The target is the transcriptional regulator MraZ, from the unclassified Parcubacteria group.

Target sequence: MGNYQHTMDAKRRIPLPARLRDMLGKTVVIARGFESCLFVYPQNTWTELADKISKLPLTQASARSLARFIFSGAVEAELDQLGRVLVPEYLAAHAQLKKEVVVVGTGSRLEVWDKGRWETHHAREAEDISQTAEQLKEYGI

Starting binder: NEYREALAELVRNAGPEVREEVEDFLELFDTVLESDPDDYELLELVYLFALEMVERARRRRSQ

Computed backbone of the complex, before any changes:
Amino acid sequence: MGNYQHTMDAKRRIPLPARLRDMLGKTVVIARGFESCLFVYPQNTWTELADKISKLPLTQASARSLARFIFSGAVEAELDQLGRVLVPEYLAAHAQLKKEVVVVGTGSRLEVWDKGRWETHHAREAEDISQTAEQLKEYGI
Amino acid sequence: NEYREALAELVRNAGPEVREEVEDFLELFDTVLESDPDDYELLELVYLFALEMVERARRRRSQ
Repeated sequence: MGNYQHTMDAKRRIPLPARLRDMLGKTVVIARGFESCLFVYPQNTWTELADKISKLPLTQASARSLARFIFSGAVEAELDQLGRVLVPEYLAAHAQLKKEVVVVGTGSRLEVWDKGRWETHHAREAEDISQTAEQLKEYGI
Repeated sequence: NEYREALAELVRNAGPEVREEVEDFLELFDTVLESDPDDYELLELVYLFALEMVERARRRRSQ
């Protein structure tokens, strides 16, 4: 796991980390993520998840809403020779992507964030850790 | 389960316009949990979607 800073090119191609390409394989699925990011799944992980979602009790409105959200925006994408994927315009808009992006590994999937939004989203966590460390140094602990 | 506790908190704090919908997500969460308690990916997705619904409702009220 980790985060990787990259640039999205003018054709909306984003390189995926080379370290993760063995896990990702040749084809991935890009879907809408929550908090205005993109989720990127290896194809085998996506197949398992899609099967589970399709088996949820369709008599529950929440199950239908979840399935529509996840499936209606999802697209298969192949990695090119340079390990890049093409992000459709509507998905880039969902995540509010600009030129600078961050790719984050989260165990079972990758997340793609706009760099500015990523820094805002995680600024509290990084600031809290840094402030705690500085306070301990000041007290000679 | 941490996600279940977080989702229950969302239900308690949900405004009346979305409370029934968020409660439905908690029911869905428990259905998944009973079927496969180790299905963390699906459990997380149920929680995240419920959270998104609550946050959208909060934005509408603040406008």

All structures and binding effects here are computational predictions, with no experimental measurements behind them.

## Candidate 1

The binder takes four mutations: Asp24 to Gln in helix 2, and Glu44 to Arg, Leu45 to Glu and Leu48 to Phe in helix 3. On the target, Asp24 hydrogen-bonds to Ser62, Glu44 pairs with Arg109, Leu45 rests against Phe39 and Leu49, and Leu48 meets Phe34. Predicted affinity decreases relative to the parent, here the starting binder.

Gln24 keeps only a backbone hydrogen bond, and Phe48 still meets Phe34. Glu45 trades hydrophobic packing for a salt bridge to Arg109, while Arg44 brings a like charge near that arginine. Any of these losses could contribute.

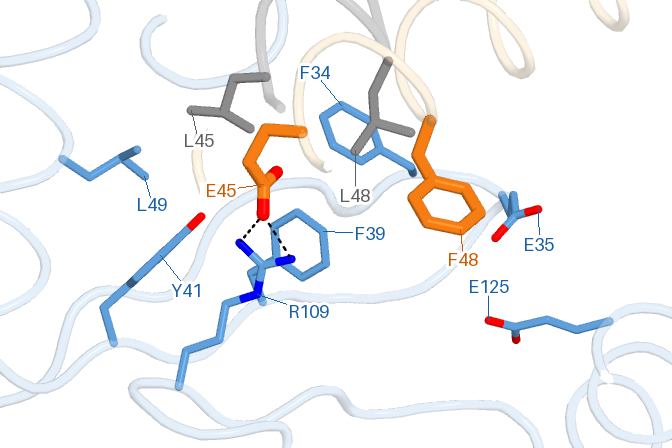
Leu45 to Glu and Leu48 to Phe near target Phe34, Phe39, Leu49 and Arg109, with old side chains gray, new ones orange and target residues blue. Here and below, any dashes link polar atoms that lie close in one sampled model; the text follows the consensus of the predictions, so the two can differ.

## Candidate 2

The mutations are Thr31 to Val, Glu44 to Arg and Leu45 to Trp. Thr31, in helix 2, touches target Pro57; the other two meet target Arg109 and the Phe39/Leu49 patch, respectively. Probably, the binder now holds the target far less tightly.

No reliable pose emerges. Tryptophan may overfill the space that leucine occupies, though charge repulsion at position 44 could also matter.

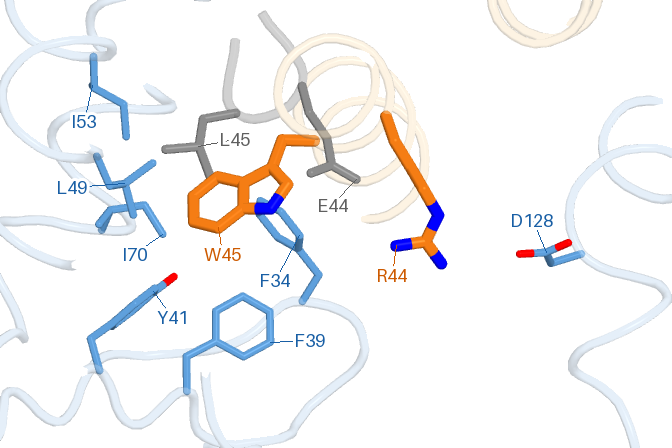
Leu45 to Trp and Glu44 to Arg, with target Phe34, Phe39, Tyr41 and Leu49.

## Candidate 3

Glu44 to Ser changes only the binder's salt-bridge partner for target Arg109. For this variant, predicted affinity holds steady.

Ser44 makes no lasting contact, so the bridge seems dispensable, perhaps because water competes well for both charges. The parent stays.

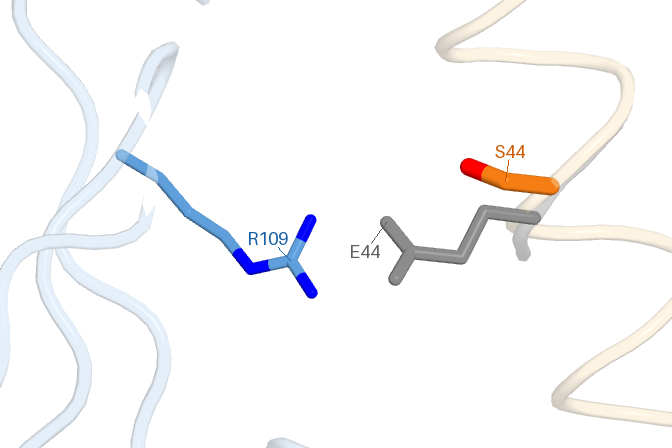
Glu44 to Ser beside target Arg109.

## Candidate 4

Glu52 to Gln alters a helix 3 residue lying against target Phe34. Predicted affinity increases, and this becomes the parent.

Gln52 touches both Phe34 and target Glu35, and binder Arg59 gains a salt bridge to Glu35. Glutamine has nearly glutamate's shape without its charge, so it likely relieves repulsion from that acidic neighbor.

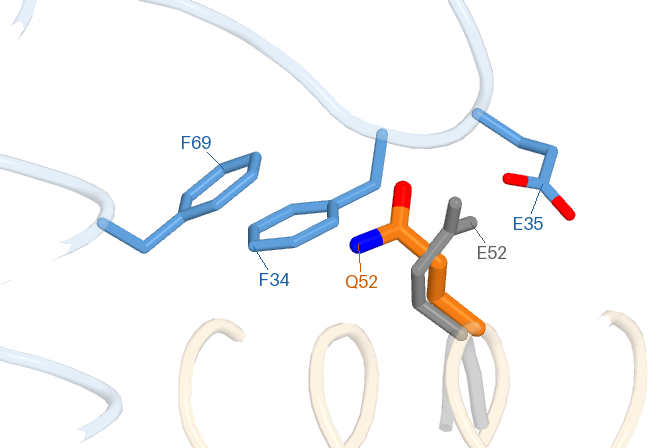
Glu52 to Gln with target Phe34, Glu35 and Phe69.

## Candidate 5

Glu27 to Arg reverses a helix 2 charge that only grazes target Gln60. The binder probably holds on about as tightly, and the parent stays.

Arg27 is equally peripheral. Binder Gln52 and Arg59 lose their contacts with Glu35, suggesting that those contacts matter less than removing the charge at position 52.

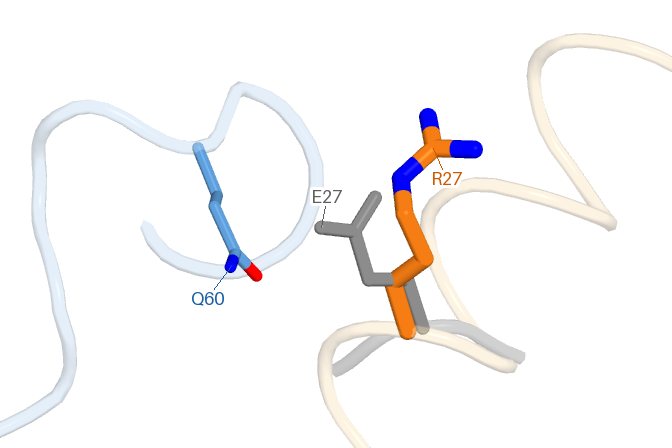
Glu27 to Arg near target Gln60.

## Candidate 6

Val46 to Tyr changes a helix 3 residue that just brushes target Leu66. Predicted affinity declines sharply.

The complex cannot be modelled with confidence. A lightly contacting residue need not have room to grow: the ring may collide with the target or disturb the binder's own helices.

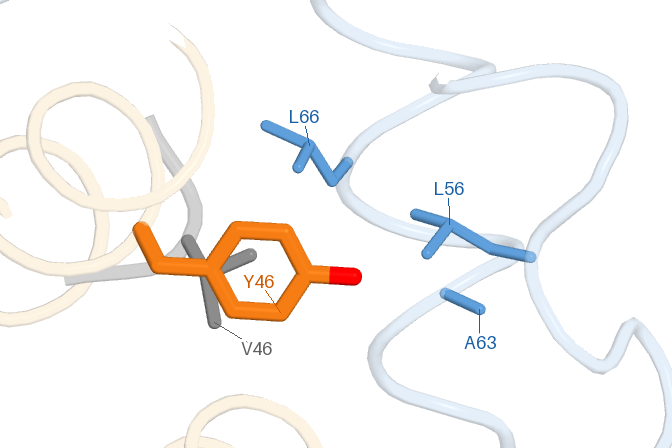
Val46 to Tyr with target Leu56, Ala63 and Leu66.

## Candidate 7

This candidate combines Asp24 to Arg, Phe49 to Ala, Gln52 to Tyr and Arg56 to Asn. On the target, Asp24 grips Ser62, Phe49 sits among Phe34, Ser65, Leu66 and Phe69, and Gln52 meets Phe34 and Glu35; Arg56 has no steady partner. Computed affinity decreases relative to the parent.

Arg24 retains just the backbone hydrogen bond, Ala49 reaches only Phe34, and Asn56 stays free. Tyr52 touches Phe34 and Phe69, but apparently cannot offset the lost hydrogen bonds and packing.

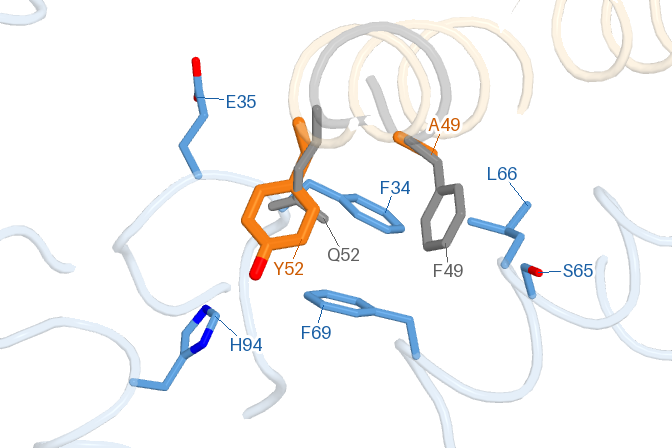
Gln52 to Tyr and Phe49 to Ala with target Phe34, Ser65, Leu66 and Phe69.

## Candidate 8

The mutations are Leu28 to His, Leu45 to Arg and Arg56 to Gln. Leu28, in helix 2, nestles against target Leu56, Pro57, Ser62 and Ala63, Leu45 covers target Phe34, Phe39 and Leu49, and Arg56 is unpartnered. Binding is probably much weaker.

There is no dependable pose to inspect. Polar replacements for two interface leucines are the likely cause, though their effects cannot be separated.

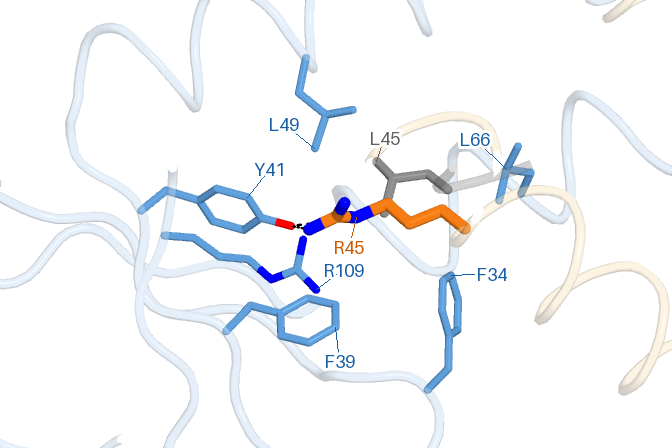
Leu45 to Arg with target Phe34, Phe39, Leu49 and Arg109.

## Candidate 9

Leu28 to Glu changes only the binder leucine facing target Leu56, Pro57, Ser62 and Ala63. Predicted affinity declines.

The pose shifts, and Glu28 hydrogen-bonds to the target backbone from Leu58 to Gln60, while binder Asp24 loses its bonds to Ser62. The new polar contacts seem a poor trade for leucine's fit and the neighboring network it supports.

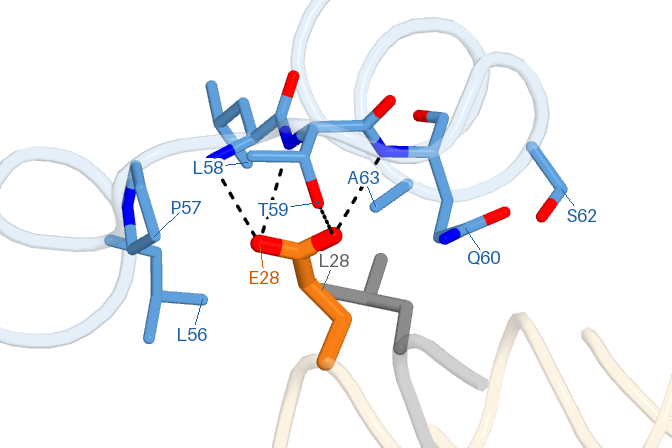
Leu28 to Glu with target residues Leu56 to Gln60, Ser62 and Ala63.

## Candidate 10

The binder receives Thr31 to Gln, Leu48 to Gly and Phe49 to Leu. The old residues touch, in turn, target Pro57, Phe34, and the cluster of Phe34, Ser65, Leu66 and Phe69. Predicted affinity increases, and all three mutations are carried forward.

Gln31 hydrogen-bonds to target Gln60, Gly48 hardly reaches Phe34, and binder Leu49 keeps all of phenylalanine's partners. The hydrogen bond or an easier hydrophobic fit may help, but no mutation can be credited alone.

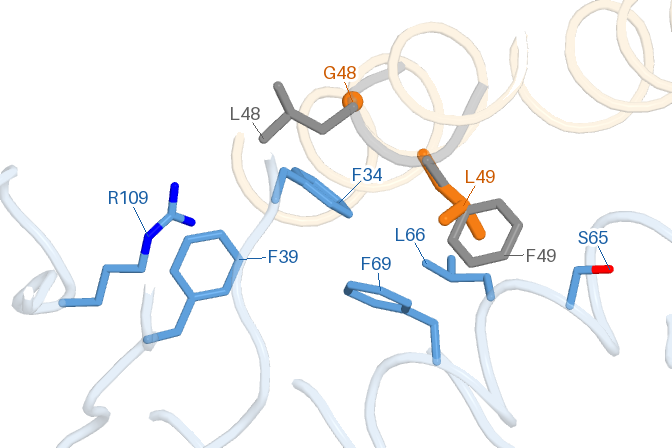
Phe49 to Leu and Leu48 to Gly with target Phe34, Ser65, Leu66 and Phe69.

## Candidate 11

The mutations are Gly15 to Pro and Asp39 to Ala in loops, Glu34 to Ala in helix 2, and Leu51 to His in helix 3. Only Asp39 has a steady partner, forming a salt bridge with target Lys52. Binding is probably tighter, making this the new parent.

Binder Asp36 takes over the bridge, and binder Glu41 gains packing against target Tyr41 and Leu49. Ala39 skims Lys52, His51 skims target Glu35, and Pro15 and Ala34 make no lasting contact. Proline might stiffen its loop, but the contacts do not clearly explain the gain.

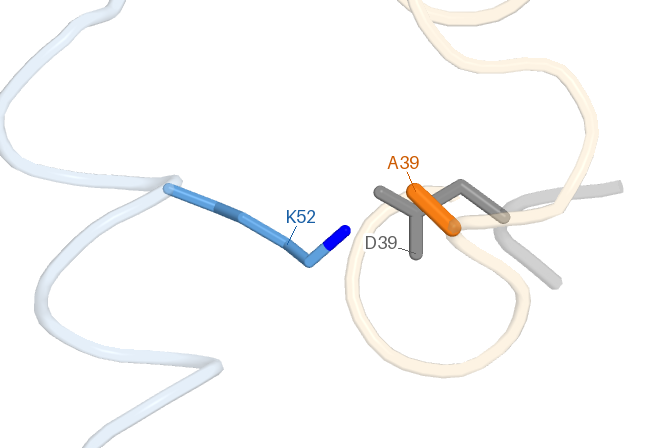
Asp39 to Ala beside target Lys52.

## Candidate 12

This candidate has Asp36 to Ala, Ala39 to Gly and His51 to Glu. Asp36 pairs with target Lys52, which Ala39 grazes, and His51 lies at the edge of target Glu35. Predicted affinity declines.

The salt bridge disappears, and Gly39 offers no substitute. Glu51 puts a negative charge near Glu35, and binder Gln52 loses its contacts with Phe34 and the Glu35 backbone. Both electrostatic changes plausibly hurt.

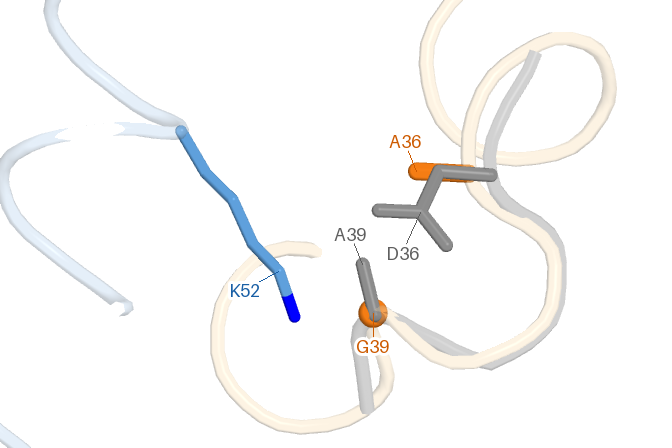
Asp36 to Ala and Ala39 to Gly near target Lys52.

## Candidate 13

Glu9 to Arg reverses a charge in helix 1, where the binder has no steady target contact. Predicted affinity matches the parent's.

Arg9 is likewise unengaged, presumably too distant to matter. The parent stays.

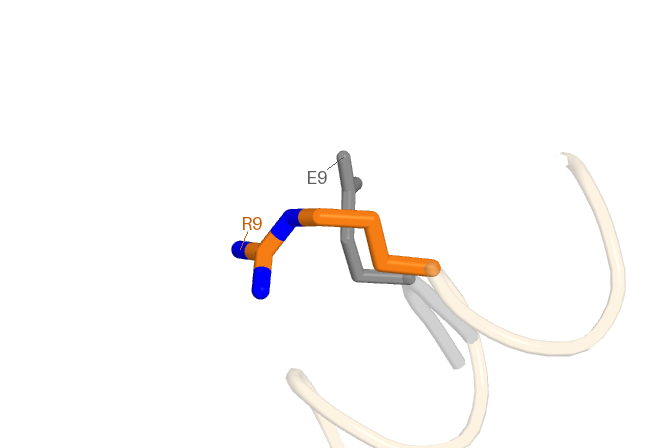
Glu9 to Arg, with no target residue close enough to draw.

## Candidate 14

The mutations are Glu27 to Arg, Ala39 to Asp and Glu44 to Ser. On the target, Glu27 brushes Gln60, Ala39 brushes Lys52, and Glu44 pairs with Arg109. Binding is probably about as tight, so the parent stays.

Arg27 and Ser44 make only glancing contacts. Asp39 reclaims the Lys52 bridge from binder Asp36, suggesting that either aspartate can serve.

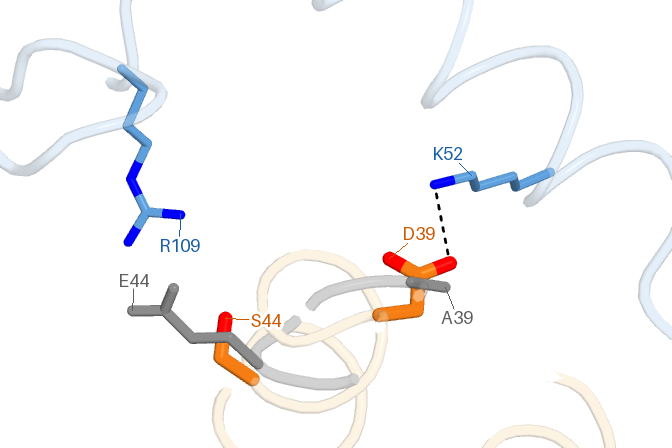
Ala39 to Asp and Glu44 to Ser with target Lys52 and Arg109.

## Candidate 15

The binder takes Leu28 to Tyr, Gln31 to Leu and, in helix 3, Leu42 to Met. On the target, Leu28 meets Pro57, Ser62 and Ala63, Gln31 hydrogen-bonds to Gln60, and Leu42 touches Leu49, Lys52 and Leu56. Predicted affinity falls steeply.

Tyr28 exchanges Pro57 for Leu56, and Met42 exchanges target Leu49 for Ile53. Leu31 touches Gln60 without hydrogen bonding, and binder Asp24 also loses its bond to Gln60. The bulky ring and the missing polar links may together unsettle helix 2.

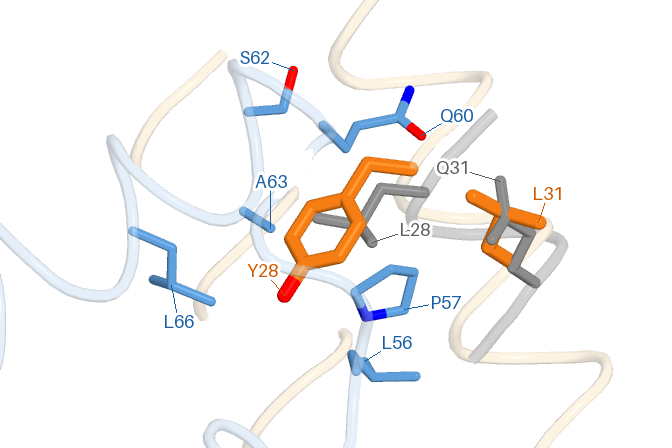
Leu28 to Tyr and Gln31 to Leu with target Leu56, Pro57, Gln60 and Ser62.

## Candidate 16

Three helix 3 residues change: Glu41 to Lys, Leu42 to Phe and Leu45 to Val. On the target, Glu41 bonds with Tyr41, Ser108 and Arg109, Leu42 meets Leu49, Lys52 and Leu56, and Leu45 contacts Phe34, Phe39, Leu49 and Ile70. Predicted affinity drops far below the parent's.

No trustworthy pose is found. Lysine could repel Arg109, phenylalanine could crowd its site, and valine could leave a gap.

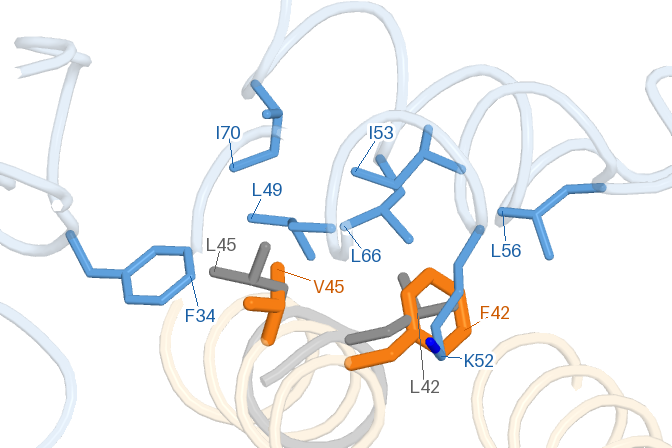
Leu45 to Val and Leu42 to Phe with target Phe34, Leu49, Leu56 and Ile70.

## What the predictions favor

The best design is candidate 11, which includes the mutations of candidates 4 and 10. Its interface is confidently modelled, and it is predicted to bind far better than the starting binder.

Final binder: NEYREALAELVRNAPPEVREEVEDFLELFDQVLASDPDAYELLELVYGLAHQMVERARRRRSQ

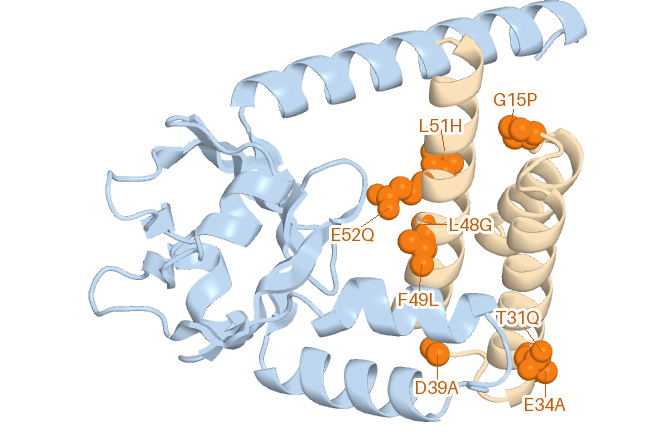
The final complex, with the target pale blue, the binder pale orange and side chains changed from the start as orange spheres.

The predictions favor a hydrophobic center of medium-sized side chains. Binder Leu42, Leu45 and Leu49 cover the target surface that includes Phe34, Phe39, Leu49, Leu56, Leu66 and Phe69, while binder Leu28 fits against target Pro57 and Ala63. Position 48 can be as small as glycine.

Around that center, they favor binder Asp24 and Gln31 hydrogen-bonding to the target's Gln60 to Ser62 stretch, Glu41 facing target Ser108 and Arg109, and an aspartate at 36 or 39 for target Lys52. Neutral Gln52 suits the neighborhood of target Glu35. Binder positions 9 and 27 tolerate charge reversal, and 44 tolerates serine.

The clearest things to avoid, each tested alone, are glutamate at binder positions 28 or 52 and tyrosine at 46. Combined mutations also caution against replacing Asp24 or Leu45, enlarging Leu28, shrinking position 49 to alanine, and placing like charges beside target Glu35 or Arg109.